Substitutions in a minibinder against a Deinococcus DUF7681 family protein

Our target was a DUF7681 family protein from Deinococcus, or possibly one domain of it, with this sequence: MTHTESGPAPKDAFEYQAPTPEQITQITAVREALKTARDALLEHVPAGRCRALAITKIEECSMWSNKGIVFE

The site was mostly helical and mixed nonpolar side chains with charged ones. Facing it was a helical minibinder of 73 residues, which began as: SFEEVLEMYLRLADKAADEFTDEELAKMFLAESIAANGGRPLSKEQREEAERAFDILMERVEEIRRRRAAENQ

Backbone model:
Amino acid sequence: MTHTESGPAPKDAFEYQAPTPEQITQITAVREALKTARDALLEHVPAGRCRALAITKIEECSMWSNKGIVFE
Amino acid sequence: SFEEVLEMYLRLADKAADEFTDEELAKMFLAESIAANGGRPLSKEQREEAERAFDILMERVEEIRRRRAAENQ
Repeated sequence: MTHTESGPAPKDAFEYQAPTPEQITQITAVREALKTARDALLEHVPAGRCRALAITKIEECSMWSNKGIVFE
Repeated sequence: SFEEVLEMYLRLADKAADEFTDEELAKMFLAESIAANGGRPLSKEQREEAERAFDILMERVEEIRRRRAAENQ
């Protein structure tokens, strides 16, 4: 922990939104699992609407898991 | 890469506009960007790049929100 770090008033939501190291570890682990699933879809499912929709669901899963981790 | 994170969020911009607040999107986008960076802190240049990408996302999200507000007037 850095000491004496009392932050200034927020100016930009992006600058005050950094996740903790533990959260980053958790997000990275989930991201790796979802990339493995995505790669399997690309390898084994023919290109087309079904594959595109499946990949979209994986991406949605990533968004919700990230929110769950950083706002829990 | 941050471009890949942006492209993913842009594909899901309708859901982003509907389901998440600006603060939530900022935290989620930054977290994904750090994960895309191998879990390592972003350099000053990398953070500026991620911020520019996030700005592009929010422009699309705001456009979607404006369009939907106009449709429901």

Everything said here about structure and binding came from computation, with nothing measured in the laboratory. Each candidate carried one or two substitutions in the binder and was compared with the baseline, the best design up to that point.

1. Introduced into the binder, F20V and A36Y lowered the predicted affinity. F20, in the loop after helix 1, had rested against the target's M63, W64 and K67, whereas valine made no lasting contact. On helix 2, Y36 leaned on the target's R31, which alanine had only grazed, but that apparently could not make up the difference. Neither substitution was kept.

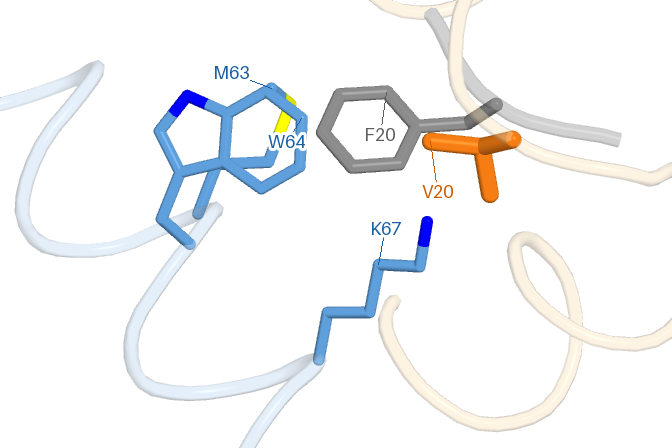
Binder substitution F20V beside target M63, W64 and K67, with the old side chain in gray, the new one in orange and the target's residues in blue. Only one of the repeated predictions is pictured each time, with dashes for its possible hydrogen bonds; the text follows the consensus of the predictions, so the two can differ.

2. For F20V alone, the computed binding outlook was negative. Position 20 again let go of the target's M63, W64 and K67, and binder E24 stopped packing against K67. Binder K15 picked up M63 and W64, without rescuing the design. Valine was probably too short to fill the space left by the ring, and F20 stayed.

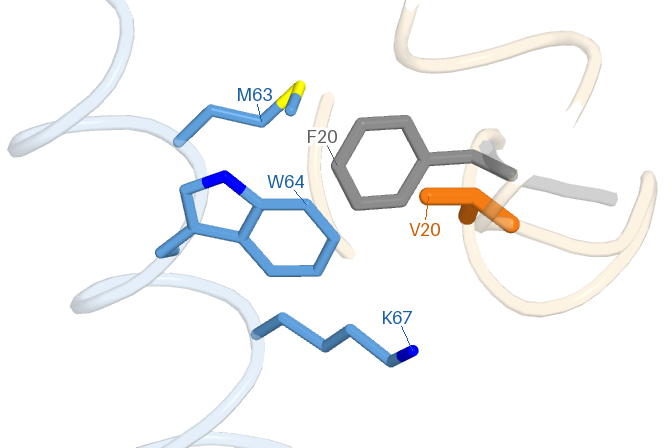
Binder substitution F20V with target M63, W64 and K67.

3. The prediction marked F20M with A31L as probably a worse binder. Methionine retained the target's M63, W64 and K67, while L31 on helix 2 reached beyond the target's P19 to I24, I27 and V70. So more contact did not mean a better design. A flexible methionine may have been a poor replacement for a rigid ring, or leucine may have crowded its surroundings. The two effects could not be separated, and both substitutions were dropped.

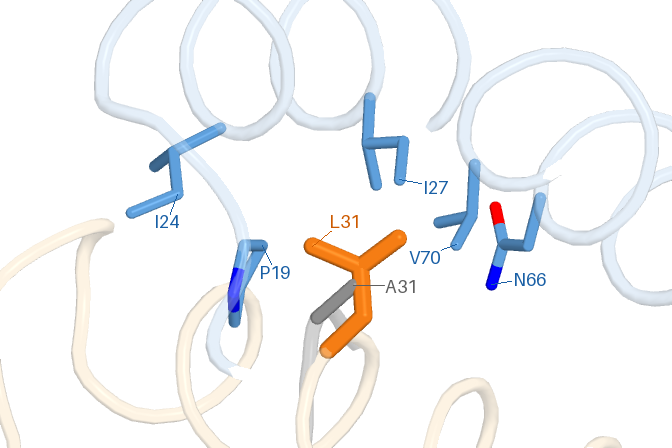
Binder substitution A31L among target P19, I24, I27, N66 and V70.

4. With E32H and A50F in the binder, the modelled affinity was about the same. On helix 2, histidine preserved the hydrogen bonds to the target's S62 and N66 and packed against N66, but gave up the salt bridge to R31. On helix 3, F50 lost alanine's contact with the target's F14. These losses seemed tolerable or were offset, and the baseline stood.

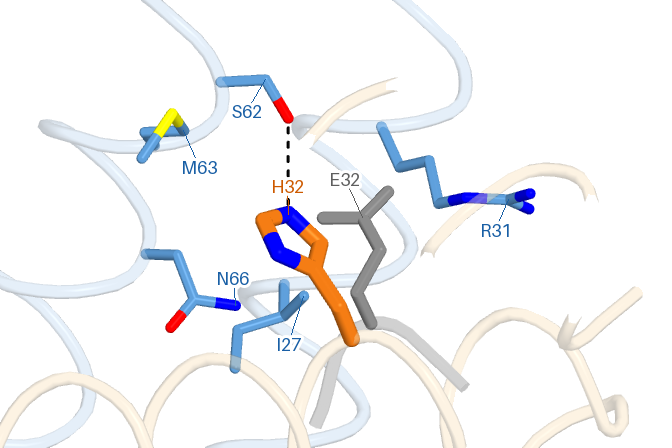
Binder substitution E32H near target R31, S62 and N66.

5. For M28Y, the predicted binding outlook was strongly negative. M28, on helix 2, had lain against the target's M63 and K67, and with tyrosine there the binder could not be placed reliably on the target. That left no new contacts to inspect, but a stiff ring with a polar tip plausibly did not fit where a slender, flexible chain had. M28 was retained.

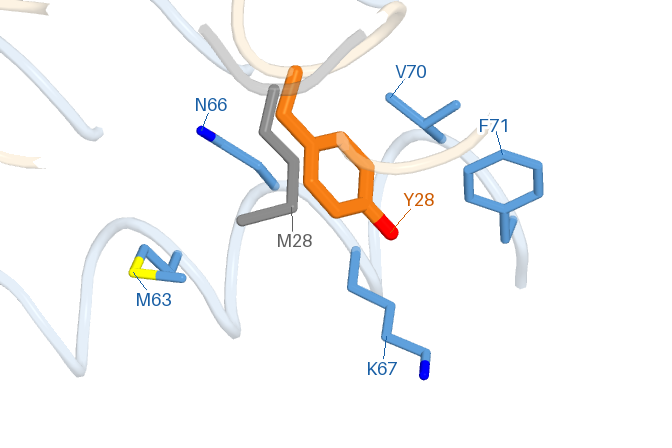
Binder substitution M28Y with target M63, N66, K67, V70 and F71.

6. E24N came out of the calculation as probably a neutral change. The glutamate, early in helix 2, had touched the target's K67 and F71 and formed a salt bridge with that lysine. Asparagine lost F71 but still lay against K67 and hydrogen-bonded to it, suggesting that an uncharged polar partner was enough. The baseline kept E24.

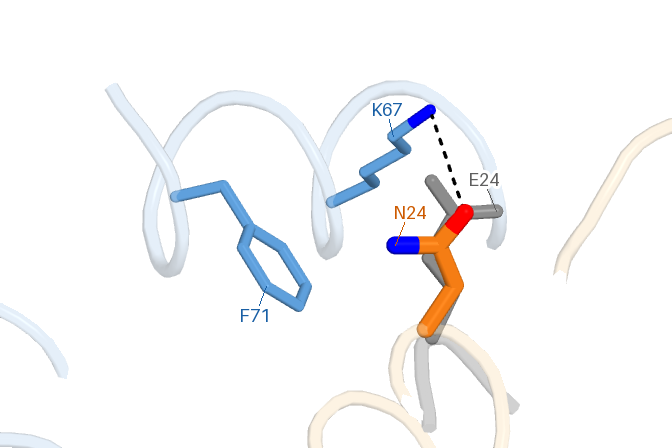
Binder substitution E24N beside target K67 and F71.

7. Introduced at the same position, E24Y severely compromised the predicted affinity. Where glutamate had engaged the target's K67 and F71, tyrosine yielded no trustworthy model of the complex. Since asparagine had been tolerated, the ring's bulk was a likelier cause than the missing charge. The substitution was discarded.

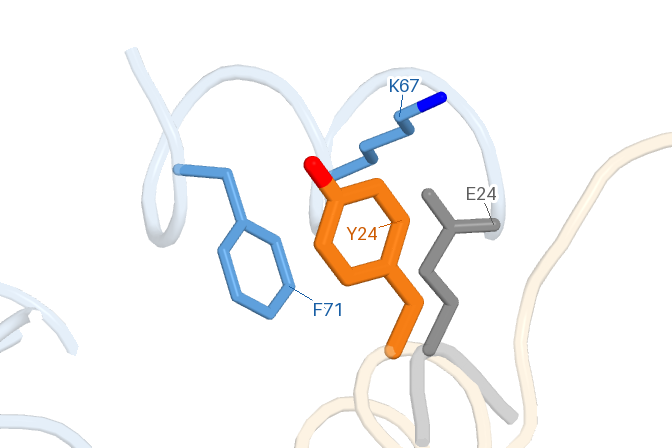
Binder substitution E24Y beside target K67 and F71.

8. For A16L with A35I, the modelled outlook for binding was unfavorable. Both alanines had only skimmed the target. L16 on helix 1 now pressed on the target's M63, and I35 on helix 2 met its I24, I27 and R31. Those gains did not explain the decline, although either larger side chain might have hindered a close fit. Both alanines stayed.

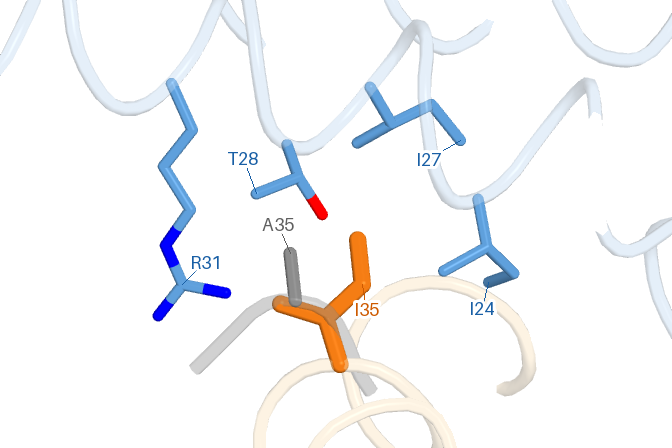
Binder substitution A35I among target I24, I27, T28 and R31.

9. K15F was predicted to make a better binder. The lysine on helix 1 had contacted only the target's E60, with no salt bridge. Phenylalanine kept that contact and added M63 and W64, the same nonpolar patch that binder F20 touched. Covering more of the patch with a hydrophobic ring was the likely benefit, and this candidate became the baseline.

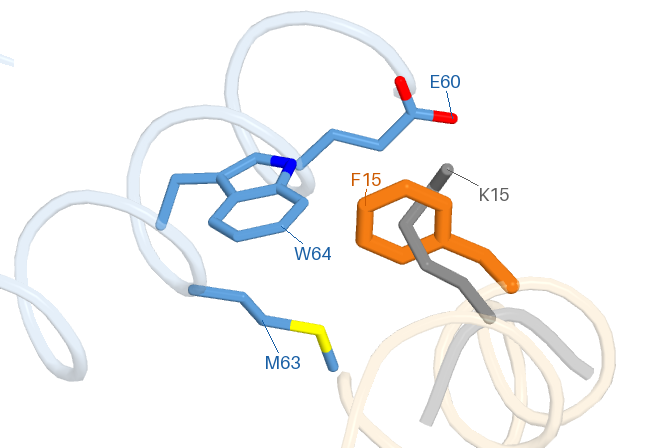
Binder substitution K15F with target E60, M63 and W64.

10. Added to that baseline, R47L left the expected affinity essentially unchanged. Leucine on helix 3 sat against the target's F14 as arginine had, though binder L30 lost touch with the target's P19. Position 47 apparently did not need a positive charge. This candidate did not replace the baseline.

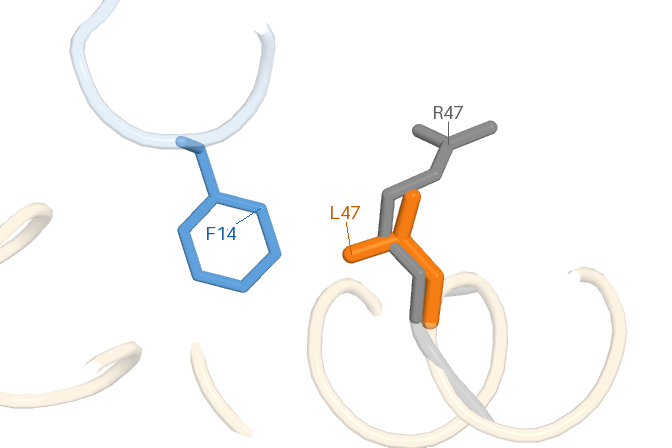
Binder substitution R47L next to target F14.

11. For M58K, the computed binding outlook was neutral. The methionine on helix 3 had made no persistent contact with the target, and lysine merely brushed the target's A9. The position was probably too peripheral to matter much, and M58 remained.

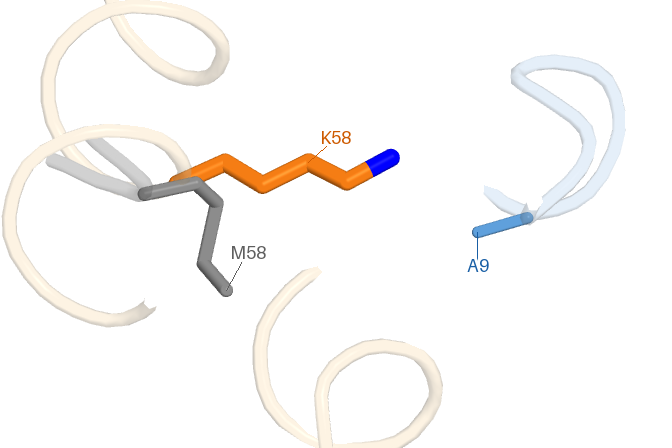
Binder substitution M58K near target A9.

12. R11L with D55T was labelled a probably weaker binder by the prediction. Binder R11 on helix 1 had formed a salt bridge with target E59, and binder D55 on helix 3 another with target K11. Leucine scarcely reached the target's T56 and E59, and threonine held no steady contact. Losing the charge pairs was the likely cost, though the share of each was unknown. Neither substitution went forward.

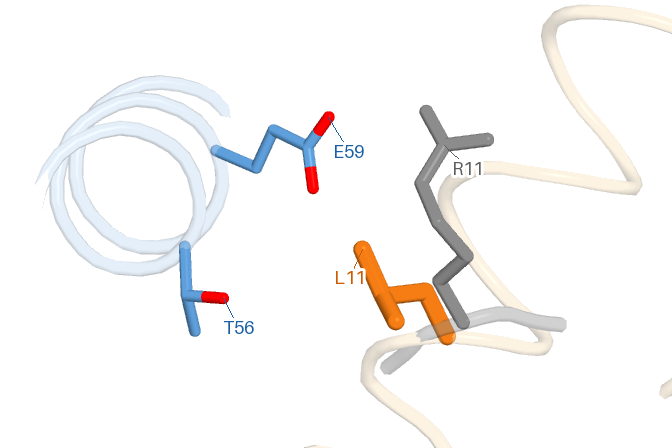
Binder substitution R11L beside target T56 and E59.

13. Introduced together, E3R and A31G improved the predicted affinity. Position 3 on helix 1 had no stable target contact before or after. A31 had rested on the target's P19, while glycine only grazed P19, I24 and I27. Around it, binder K27 reached target P19, binder A35 met target T28, and binder E32 regained a hydrogen bond to target S62. Removing a methyl group may have let helix 2 settle closer, although a longer-range charge effect from R3 could not be excluded. Both substitutions joined K15F in the baseline.

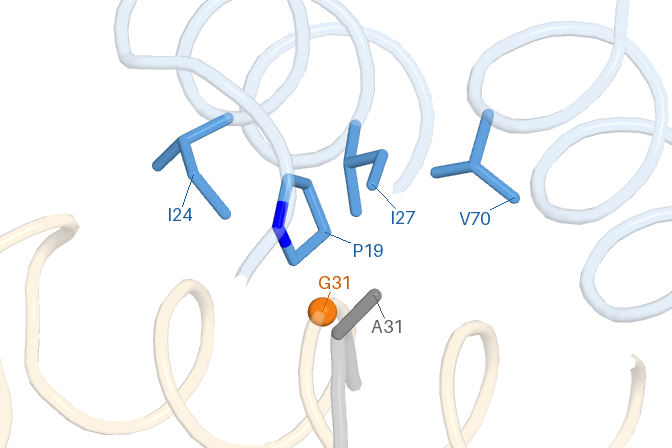
Binder substitution A31G among target P19, I24, I27 and V70.

14. For A26L with R47L, the modelled binding outlook was positive. On helix 2, A26 had touched the target's A13 and F14, and leucine now lay against F14 and Q17. Position 47 traded its packing and backbone hydrogen bond with target F14 for contact with E15. R47L alone had been neutral, which pointed to the larger nonpolar surface of L26, but that comparison came from an earlier baseline. Both substitutions were carried forward.

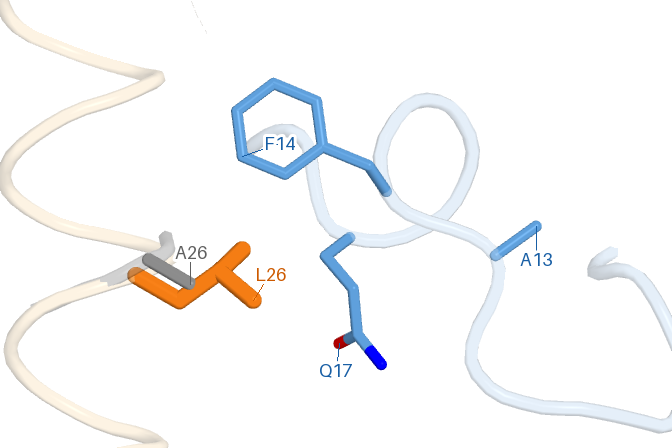
Binder substitution A26L with target A13, F14 and Q17.

15. F15Y was computed to be probably neutral for binding. Phenylalanine had packed against the target's E60, M63 and W64. Tyrosine kept E60 and exchanged the rest for a hydrogen bond to W64, so the polar gain may have balanced the lost packing. The baseline kept F15.

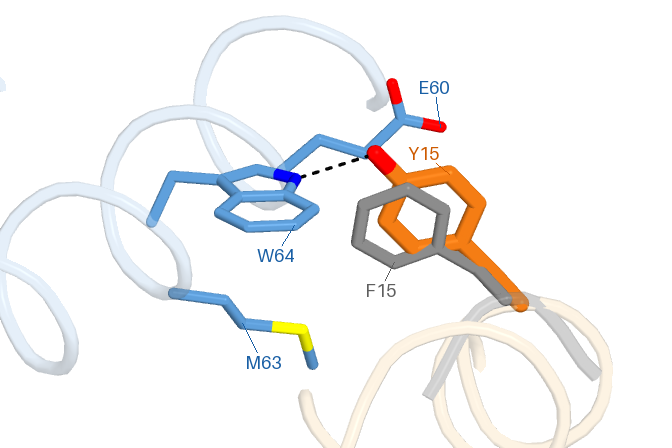
Binder substitution F15Y with target E60, M63 and W64.

16. Placed together in helix 2, E24L and K27W sharply reduced the predicted affinity. E24 had paired with the target's K67 and touched F71, while K27 had lain along the target's V70 and F71. No dependable bound arrangement emerged afterwards. Leucine offered K67 no polar partner, and tryptophan may have been too large, but neither was tested alone. Both were rejected.

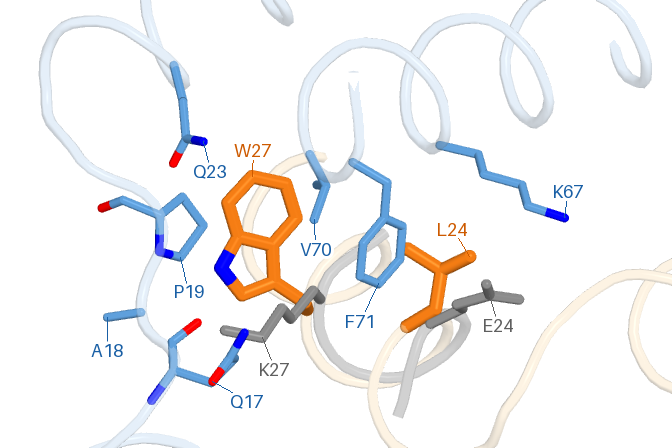
Binder substitutions K27W and E24L with target Q17, P19, K67, V70 and F71.

The best design overall was therefore candidate 14, predicted to be far better than the start. It carried E3R, K15F, A26L, A31G and R47L, in this sequence: SFREVLEMYLRLADFAADEFTDEELLKMFLGESIAANGGRPLSKEQLEEAERAFDILMERVEEIRRRRAAENQ

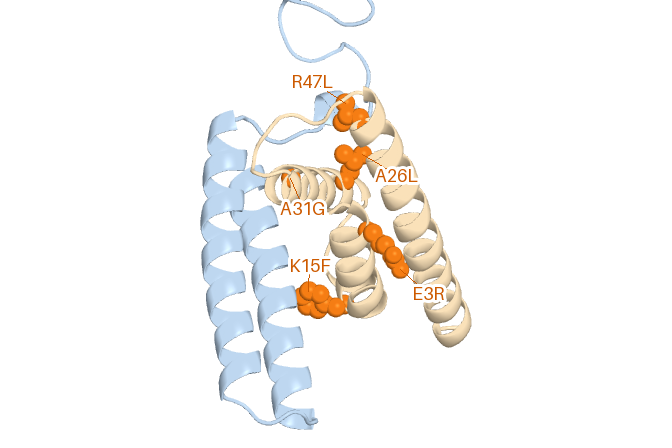
The whole final complex, with the target in pale blue, the binder in pale orange and the side chains that differ from the start as orange spheres.

So what did this target want from a binder? The predictions favored aromatic rings at binder positions 15 and 20, over the target's M63 and W64, with methionine at 28 against M63 and K67. They also favored a design with leucine at 26, which joined binder L30, A50 and F54 around the target's F14. Among the polar contacts, they supported glutamate or asparagine at 24 facing target K67, and keeping binder R11 and D55 as partners for target E59 and K11. Position 32 hydrogen-bonded to target S62 and N66 as either glutamate or histidine.

Elsewhere, the predictions leaned toward small residues, glycine at binder position 31 and alanine at 16 and 35, although that evidence came from paired substitutions. They argued against shrinking F20 to valine, putting tyrosine at 24 or 28, or combining leucine at 24 with tryptophan at 27. Extra bulk appeared to help only where the target had room for it.